# Editing a nanobody against a Nocardia response regulator

An aspartate sits in a loop just past an exposed strand of the target, a response regulator from Nocardia. The starting nanobody hydrogen-bonds to it and lays its CDR3 loop along that strand, backbone to backbone.

Target sequence: MELQNFDADRSASHHILLVESNEAERRSLTERLVRHGYSVTAVDTAGSALECYHNADLVLLDVDLSDLDGIEVCRAIRDTSAVPIIIVTARDSVLDRVLGLRSGADDYITKPYGARELIARIQAVLRRFVPEECLAPTPVPATSIRHGPLSVDADARRVELAGDLVKTTRKEFDLLYLLASNPGKVIERSTITEEIWDGTLSSRTVDTHINSLRKKLGASEWIVTVRGIGFRFIGHRYDAQHA

Starting nanobody: QVQLQESGGGLVQAGGSLRLSCAASGRTFSNLFMGWYRQAPGKEREFVATINFNGFTLYADSVKGRFTISRDNAKNTVYLQMNSLKPEDTAVYYCAAASYVYISGGLVNEGYVDYWGQGTQVTVSS

Here is the predicted structure of the unmutated complex.
């Protein structure tokens, strides 16, 4: 339904970076996105995409670009950002899909696609893990993890820090939940990749998501890097003292 | 139709400041990028800055850190605060409105601007 509400100090609508070299397809998709209330920056090259992604709430990426393979664009964006990436492309081989997902994309959609389906997938990826409407106001928090001011609710897929909502992507939530469920324990990168990305990633995507979580939690102390191995969740001061 | 009226141009010494305003009339502006382009004598018009309803901003590299674009949606007005002005900032500044921003070859493409203002002169003396 309509879910464009409530975070009044930040944004009322989402900004999409569309990366598409074909003019007709770029124009058509841009117009559709604008009709659905999105703010759009459209670019036709990898270079421009790499200049603009940090201001986007979601990147729609066709990998058939003139200056750089879009798979490399996806990897480069993921190296520094957890921004949601949906690959939308005519490349439909199993290998291309696997490479796209391994490069850090959150979804891979082959052309031709249904217009309603694309919008629905965008909405699903953009839906913050905030338990407001579709998760229902059910007062039954089956699995809630608390570490001092931090609360992570698996049923509601909701993260709060000192009572304030922390907006996480789907992958960010899953990563935080995995780490926070194992306080003080070093979780190897390979384990994270298996649990959250089904073992298809061997790249810096985990590190990028960790860095995004650190920024959103407002401090790097929550998640400590164990060099060469993985990451350890350090809760409040109590957990840090016992590590 | 959208009509754009610029104001606030003038003569200023290098290092000084000016604030441009662009008042928009006509249809609602809730879904438009509004921004500024400029054209110096003998040169092509170039992108300066743009802002959407949500406050997303984009700046040309030549003005980053010196210019700030802002928007008052209740007044249908966009502002360009220009600080640390240089003689090379001398140009006619045009208000522009568009449904989206298109970047081609690393440059914001003015061919997708839907509405233009008449322009206001900014002159920066050395």
């Amino acid at each position: 339904m309509e879910l464009q509400n409530f975070d009044a100090d930040r944004s009322a609508s989402h900004h999409i970076l569309l990366v598409e070299s074909n003019e007709a397809e770029r124009r058509s998709l841009t117009e559709r996105l604008v009709r659905h209330g999105y703010s759009v920056t459209a670019v036709d090259t990898a270079g421009s995409a790499l200049e603009c992604y940090h201001n986007a709430d979601l990147v729609l990426l066709d990998v058939d670009l003139s200056d750089l393979d879009g798979i490399e664009v996806c990897r480069a964006i993921r190296d520094t950002s957890a921004v949601p990436i949906i690959i939308v492309t005519a490349r439909d081989s199993v290998l291309d899909r696997v490479l796209g997902l391994r490069s850090g994309a959150d979804d891979y959609i082959t052309k031709p696609y249904g217009a309603r389906e694309l919008i629905a997938r965008i909405q699903a990826v953009l839906r913050r893990f905030v338990p407001e409407e579709c998760l229902a106001p059910t007062p039954v928090p089956a699995t809630s993890i608390r570490h001092g001011p931090l609360s992570v609710d698996a049923d509601a897929r909701r993260v709060e820090l000192a009572g304030d909502l922390v907006k996480t992507t789907r992958k960010e939530f899953d990563l935080l939940y995995l780490l926070a469920s194992n306080p003080g324990k070093v979780i190897e990168r390979s384990t994270i990749t298996e649990e959250i990305w089904d073992g298809t990633l061997s790249s810096r995507t985990v590190d990028t998501h960790i860095n995004s979580l650190r920024k959103k939690l407002g401090a790097s102390e929550w998640i400590v890097t164990v060099r060469g191995i993985g990451f350890r969740f350090i809760g409040h001061r109590y957990d840090a003292q016992h590590a | 139709q959208v009509q754009l009226q610029e104001s606030g141009g003038g003569l200023v010494q290098a290092g000084g400041s000016l604030r441009l305003s662009c008042a928009a009339s006509g249809r609602t502006f809730s879904n438009l990028f509004m921004g500024w382009y400029r054209q110096a004598p003998g040169k092509e018009r170039e992108f300066v800055a743009t802002i959407n309803f949500n406050g997303f901003t984009l700046y040309a590299d030549s003005v980053k850190g010196r210019f700030t674009i802002s928007r008052d949606n209740a007044k249908n007005t966009v502002y360009l605060q220009m600080n640390s002005l240089k003689p090379e900032d001398t140009a006619v500044y045009y208000c522009a409105a568009a449904s989206y921003v298109y970047i081609s070859g690393g440059l914001v493409n003015e061919g997708y601007v839907d509405y233009w203002g008449q322009g206001t002169q900014v002159t920066v003396s050395s």

All structures and outcomes here are computed: they describe the predicted quality of an interface, and no experiment supports them. Residues are numbered sequentially along each chain, without an antibody scheme. Each step edits the nanobody and is compared with the running best, initially the starting design.

## Phe56→His/Ile103→His

What happens with histidines in both CDR2 and CDR3?

The design ranks far lower and is dropped. In the starting nanobody, Phe56 rests against target His15 and Asn55, while Ile103 covers target Thr41 and Val43 and pairs its backbone with Ala42. Polar histidine may replace these hydrophobic side chains poorly, but the variant cannot be placed reliably enough to tell.

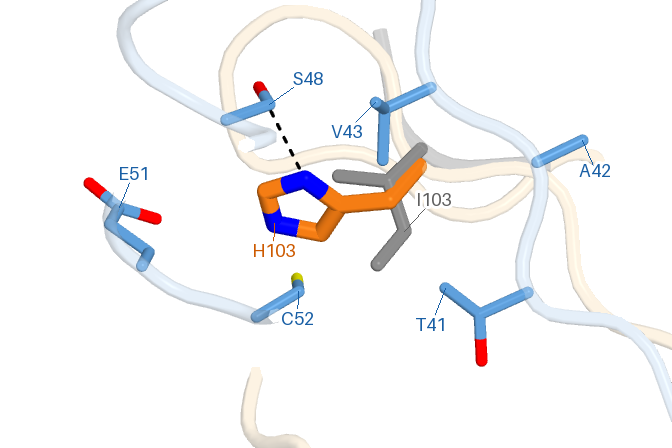
Ile103→His near target Thr41, Ala42 and Val43, with the old side chain gray, the new one orange and target residues blue. Each close-up shows one of several predicted models, with close polar atoms joined by dashes; the text goes by what most predictions agree on, which may be fewer bonds.

## Tyr102→Trp/Tyr112→His

How do different rings fare in place of these CDR3 tyrosines?

The pair is predicted to be helpful, and the design becomes the running best. Tyr102 hydrogen-bonds to target Arg26 and Asp44, whereas Trp102 gives up those bonds and lies against Arg26, Arg27 and Ala42. His112 loses the tyrosine's bonds to target Glu23 and Arg27. Meanwhile, binder Ile103 gains a backbone bond with target Asp44. A broad ring against the arginines and longer backbone pairing may outweigh the lost bonds, though neither edit is tested alone.

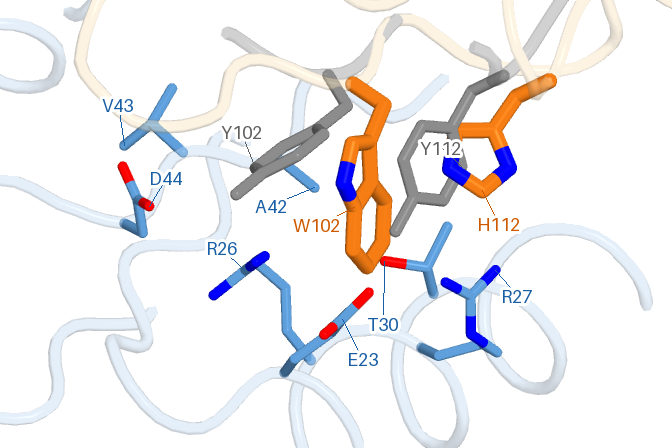
Tyr102→Trp/Tyr112→His with target Glu23, Arg26, Arg27, Ala42 and Asp44.

## Asn54→Thr/Ser104→Arg

What comes of a threonine in CDR2 and a positive charge in CDR3?

The calculation strongly disfavors them. Ser104's hydrogen bond to target Asp44 disappears, and Arg104 sits near target Arg26, where like charges probably repel. Thr54 loses the asparagine's bond to the backbone of target Ser13, and the whole nanobody shifts.

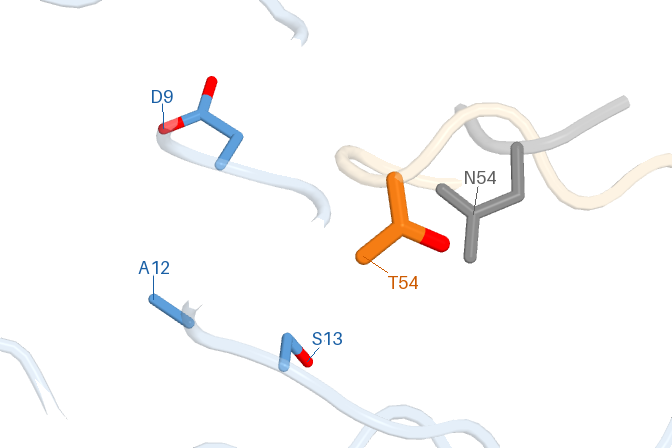
Asn54→Thr beside target Asp9, Ala12 and Ser13.

## Asn54→Asp/Ser104→Phe

And if those positions take an acid and an aromatic ring?

This is expected to be a much weaker binder, and its placement is uncertain. Phenylalanine has no hydroxyl to offer target Asp44, and aspartate cannot donate a hydrogen bond to the backbone of target Ser13. Either loss could contribute.

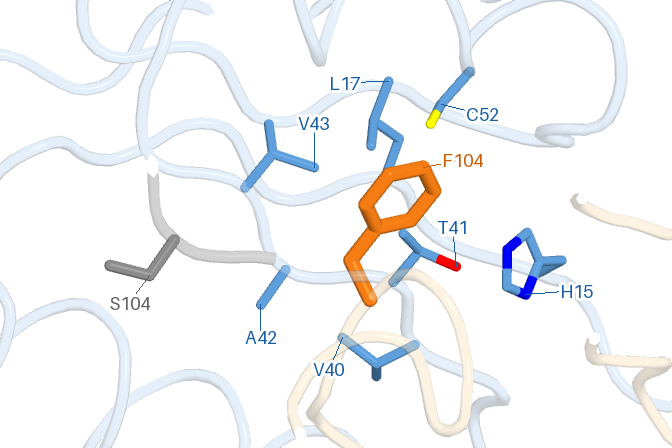
Ser104→Phe, overlaid on the earlier design's pose, with target Val40, Thr41, Ala42 and Val43.

## Ile103→Pro/Ser104→Thr

How does CDR3 respond to proline and threonine side by side?

The edits are predicted to be very harmful, and no dependable complex emerges. In the running best, Ile103 pairs with the backbone of target Ala42 and Asp44. Proline lacks an amide hydrogen and restricts the chain, so it plausibly breaks that pairing, although threonine may share the blame.

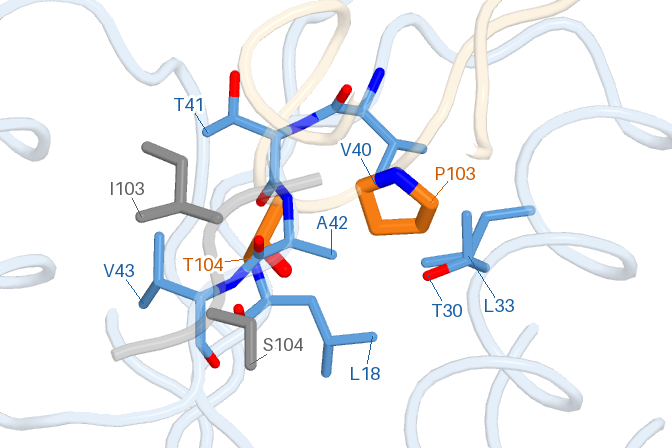
Ile103→Pro/Ser104→Thr, overlaid on the earlier design's pose, with target Val40 through Val43.

## Asn52→Gln/Phe56→Ala

What if one CDR2 side chain grows while another shrinks?

The design ranks lower. Gln52 keeps the hydrogen bond to target Ser39 and also bonds to His15. Ala56 still meets target Asn55 but no longer covers His15, and binder Asn54 loses its bond to target Ser13. The new polar contacts apparently fail to repay these losses.

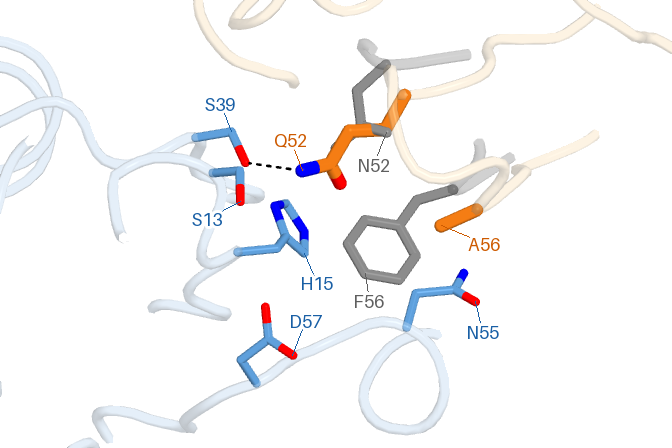
Asn52→Gln/Phe56→Ala among target Ser13, His15, Ser39 and Asn55.

## Val101→Ile/Gly106→Arg

What does extra bulk in CDR3 do?

It is disfavored by the calculation. Ile101 keeps valine's backbone bonds with target Val40 and Ala42, and Arg106 only grazes target Ser48. Between them, however, binder Ile103 and Ser104 both lose their hydrogen bonds to target Asp44, suggesting that the cost falls on unedited neighbors.

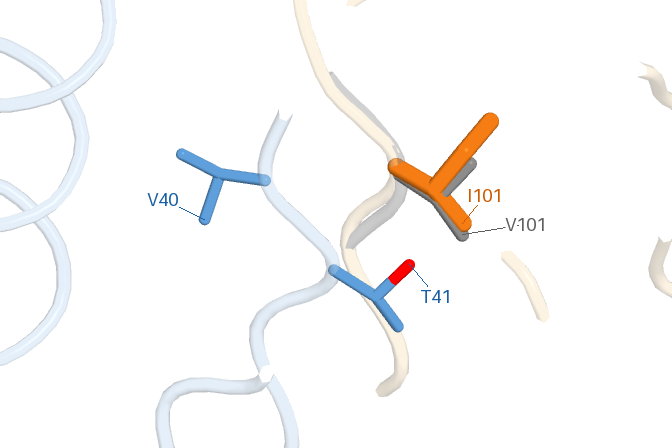
Val101→Ile next to target Val40 and Thr41.

## Phe56→Pro/Ser99→Tyr

What follows when CDR2 gives up an aromatic ring and CDR3 gains one?

The exchange is predicted to be harmless: it ranks about level and is not carried forward. Pro56 keeps contact with target Asn55 but loses His15, while Tyr99 settles against target Val34, which serine hardly reaches. Binder Asn31 also gains a bond to the backbone of target Gly37, so gains and losses may cancel.

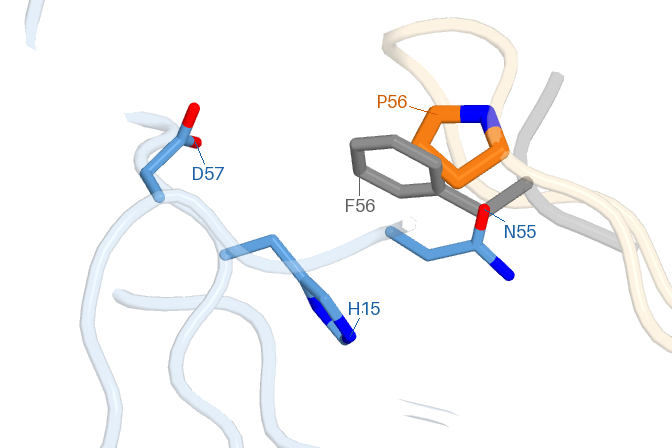
Phe56→Pro with target His15, Asn55 and Asp57.

## Phe33→Tyr/Ser104→Thr

How much difference do an added hydroxyl and an added methyl make?

The result is expected to be a weaker binder. Phe33 lies against target His15 and Val40; Tyr33 stays on Val40 and hydrogen-bonds to target His15 and Thr41. Thr104 touches target Asp44 without serine's hydrogen bond, and binder Val101 loses contact with target Thr41. These losses may matter more than the new bonds.

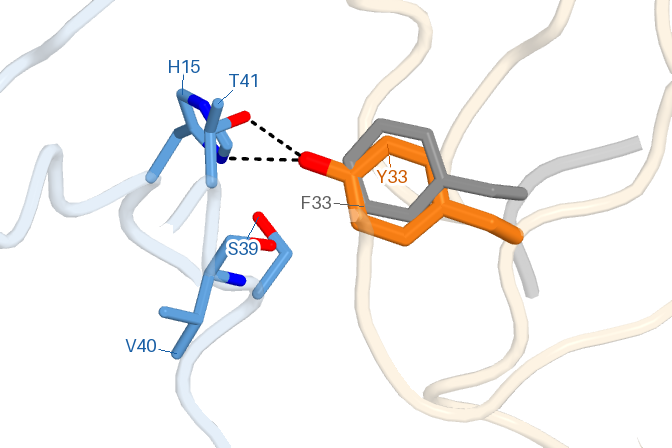
Phe33→Tyr facing target His15, Ser39, Val40 and Thr41.

## Phe33→Ile/Trp102→Val

How do branched aliphatic side chains compare with these aromatics?

They rank lower. Ile33 meets target Ser39 instead of His15 and Val40. Val102 only brushes target Arg26 and Ala42 and misses Arg27, all of which tryptophan covers. Both replacements are hydrophobic, so what they lack is probably reach and flat surface.

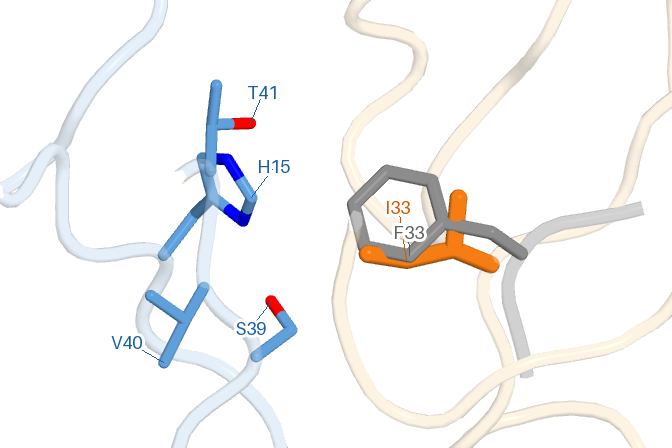
Phe33→Ile with target His15, Ser39, Val40 and Thr41.

## Leu32→Tyr/Phe33→Ala

What if this aromatic position in CDR1 moves one residue earlier?

The move is predicted to be harmful. Tyr32, like the leucine it replaces, finds no lasting contact, and Ala33 loses phenylalanine's hold on target His15 and Val40. The nanobody shifts, and its Asn54 no longer bonds to target Ser13. A ring next door seems unable to substitute for Phe33.

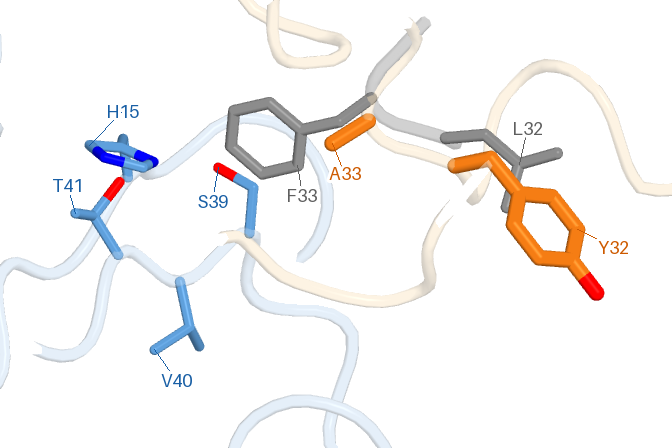
Leu32→Tyr/Phe33→Ala with target His15, Ser39, Val40 and Thr41.

## Leu58→Tyr/Ile103→His

How does histidine at 103 fare with a different partner edit?

The design is strongly disfavored by the calculation and has no trustworthy placement. Leu58 scarcely reaches target Cys52, whereas Ile103 pairs with the target backbone and rests on target Val43. Both designs containing His103 fall sharply, which points to that edit without isolating it.

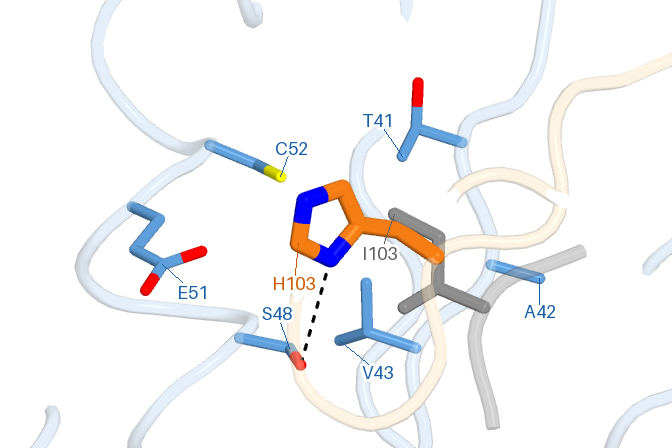
Ile103→His near target Ala42, Val43, Ser48 and Cys52.

## Thr28→Ile/Phe56→Tyr

What do an isoleucine in CDR1 and a hydroxyl on the CDR2 ring bring?

The design is expected to be a stronger binder and becomes the running best. Tyr56 lies against target His15 and Asn55 just as phenylalanine does, and position 28 makes no stable contact before or after. The edited residues' own contacts therefore do not explain the gain. It may be indirect, since binder Asn31 now bonds to the backbone of target Val34 and Tyr38 and touches Ser39.

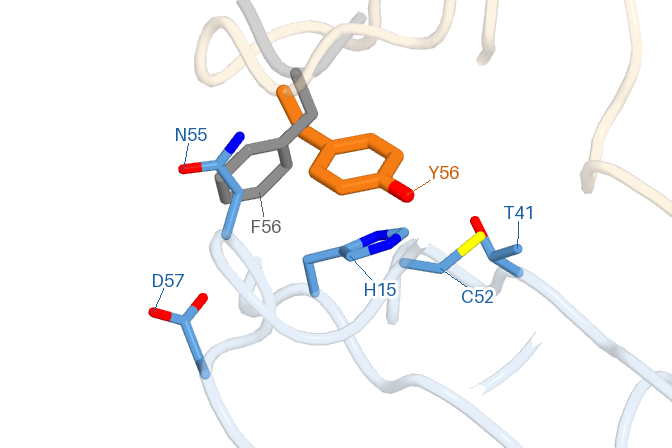
Phe56→Tyr beside target His15, Cys52 and Asn55.

## Phe33→Leu/Val101→Tyr

What happens when position 33 loses its ring and position 101 acquires one?

The variant ranks far lower and yields no reliable complex. In the running best, Phe33 covers target His15, Ser39 and Val40, while Val101 pairs with the target strand and touches its Thr41. Leucine may cover less of that surface, and tyrosine may crowd the pairing.

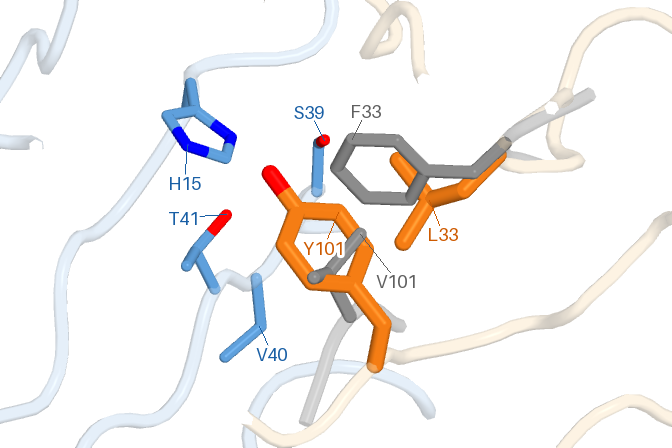
Phe33→Leu/Val101→Tyr, overlaid on the earlier design's pose, with target His15, Ser39, Val40 and Thr41.

## Thr28→Ile/Phe56→Tyr/Tyr102→Trp/Tyr112→His

Which design ranks highest overall?

The one carrying these edits ranks far higher than the start, and its interface is predicted with confidence.

Final nanobody: QVQLQESGGGLVQAGGSLRLSCAASGRIFSNLFMGWYRQAPGKEREFVATINFNGYTLYADSVKGRFTISRDNAKNTVYLQMNSLKPEDTAVYYCAAASYVWISGGLVNEGHVDYWGQGTQVTVSS

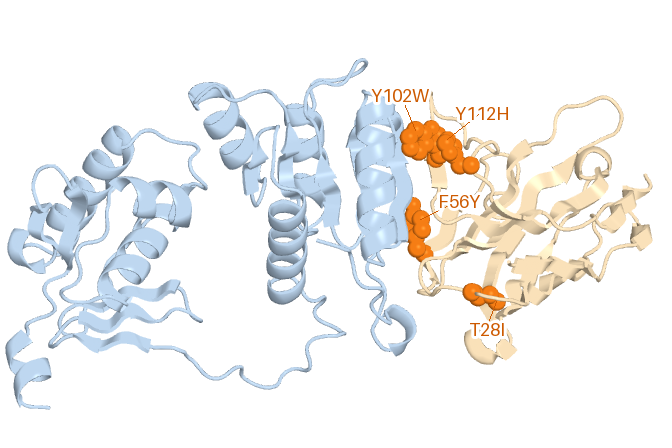
The final complex, with the target pale blue, the binder pale orange and side chains that differ from the start as orange spheres.

What does this target want from a binder?

The predictions favor a CDR3 that pairs with the backbone of target Val40, Ala42 and Asp44. Branched hydrophobic Val101 and Ile103 supply that pairing, and Ser104 offers a small hydroxyl to target Asp44. Aromatics flank it: Tyr100 on target Thr30, Val34 and Val40, and Trp102 against target Arg26 and Arg27.

Around target His15, the predictions favor binder Phe33 and Tyr56, although proline at 56 is tolerated alongside Tyr99. Binder Asn31 and Asn54 add hydrogen bonds to the target backbone, and Asn52 bonds to target Ser39.

Because edits come in pairs, individual effects remain inferences. With that caution, the predictions argue against histidine or proline at 103, larger side chains at 101 or 104, a small one at 102, and replacing Phe33.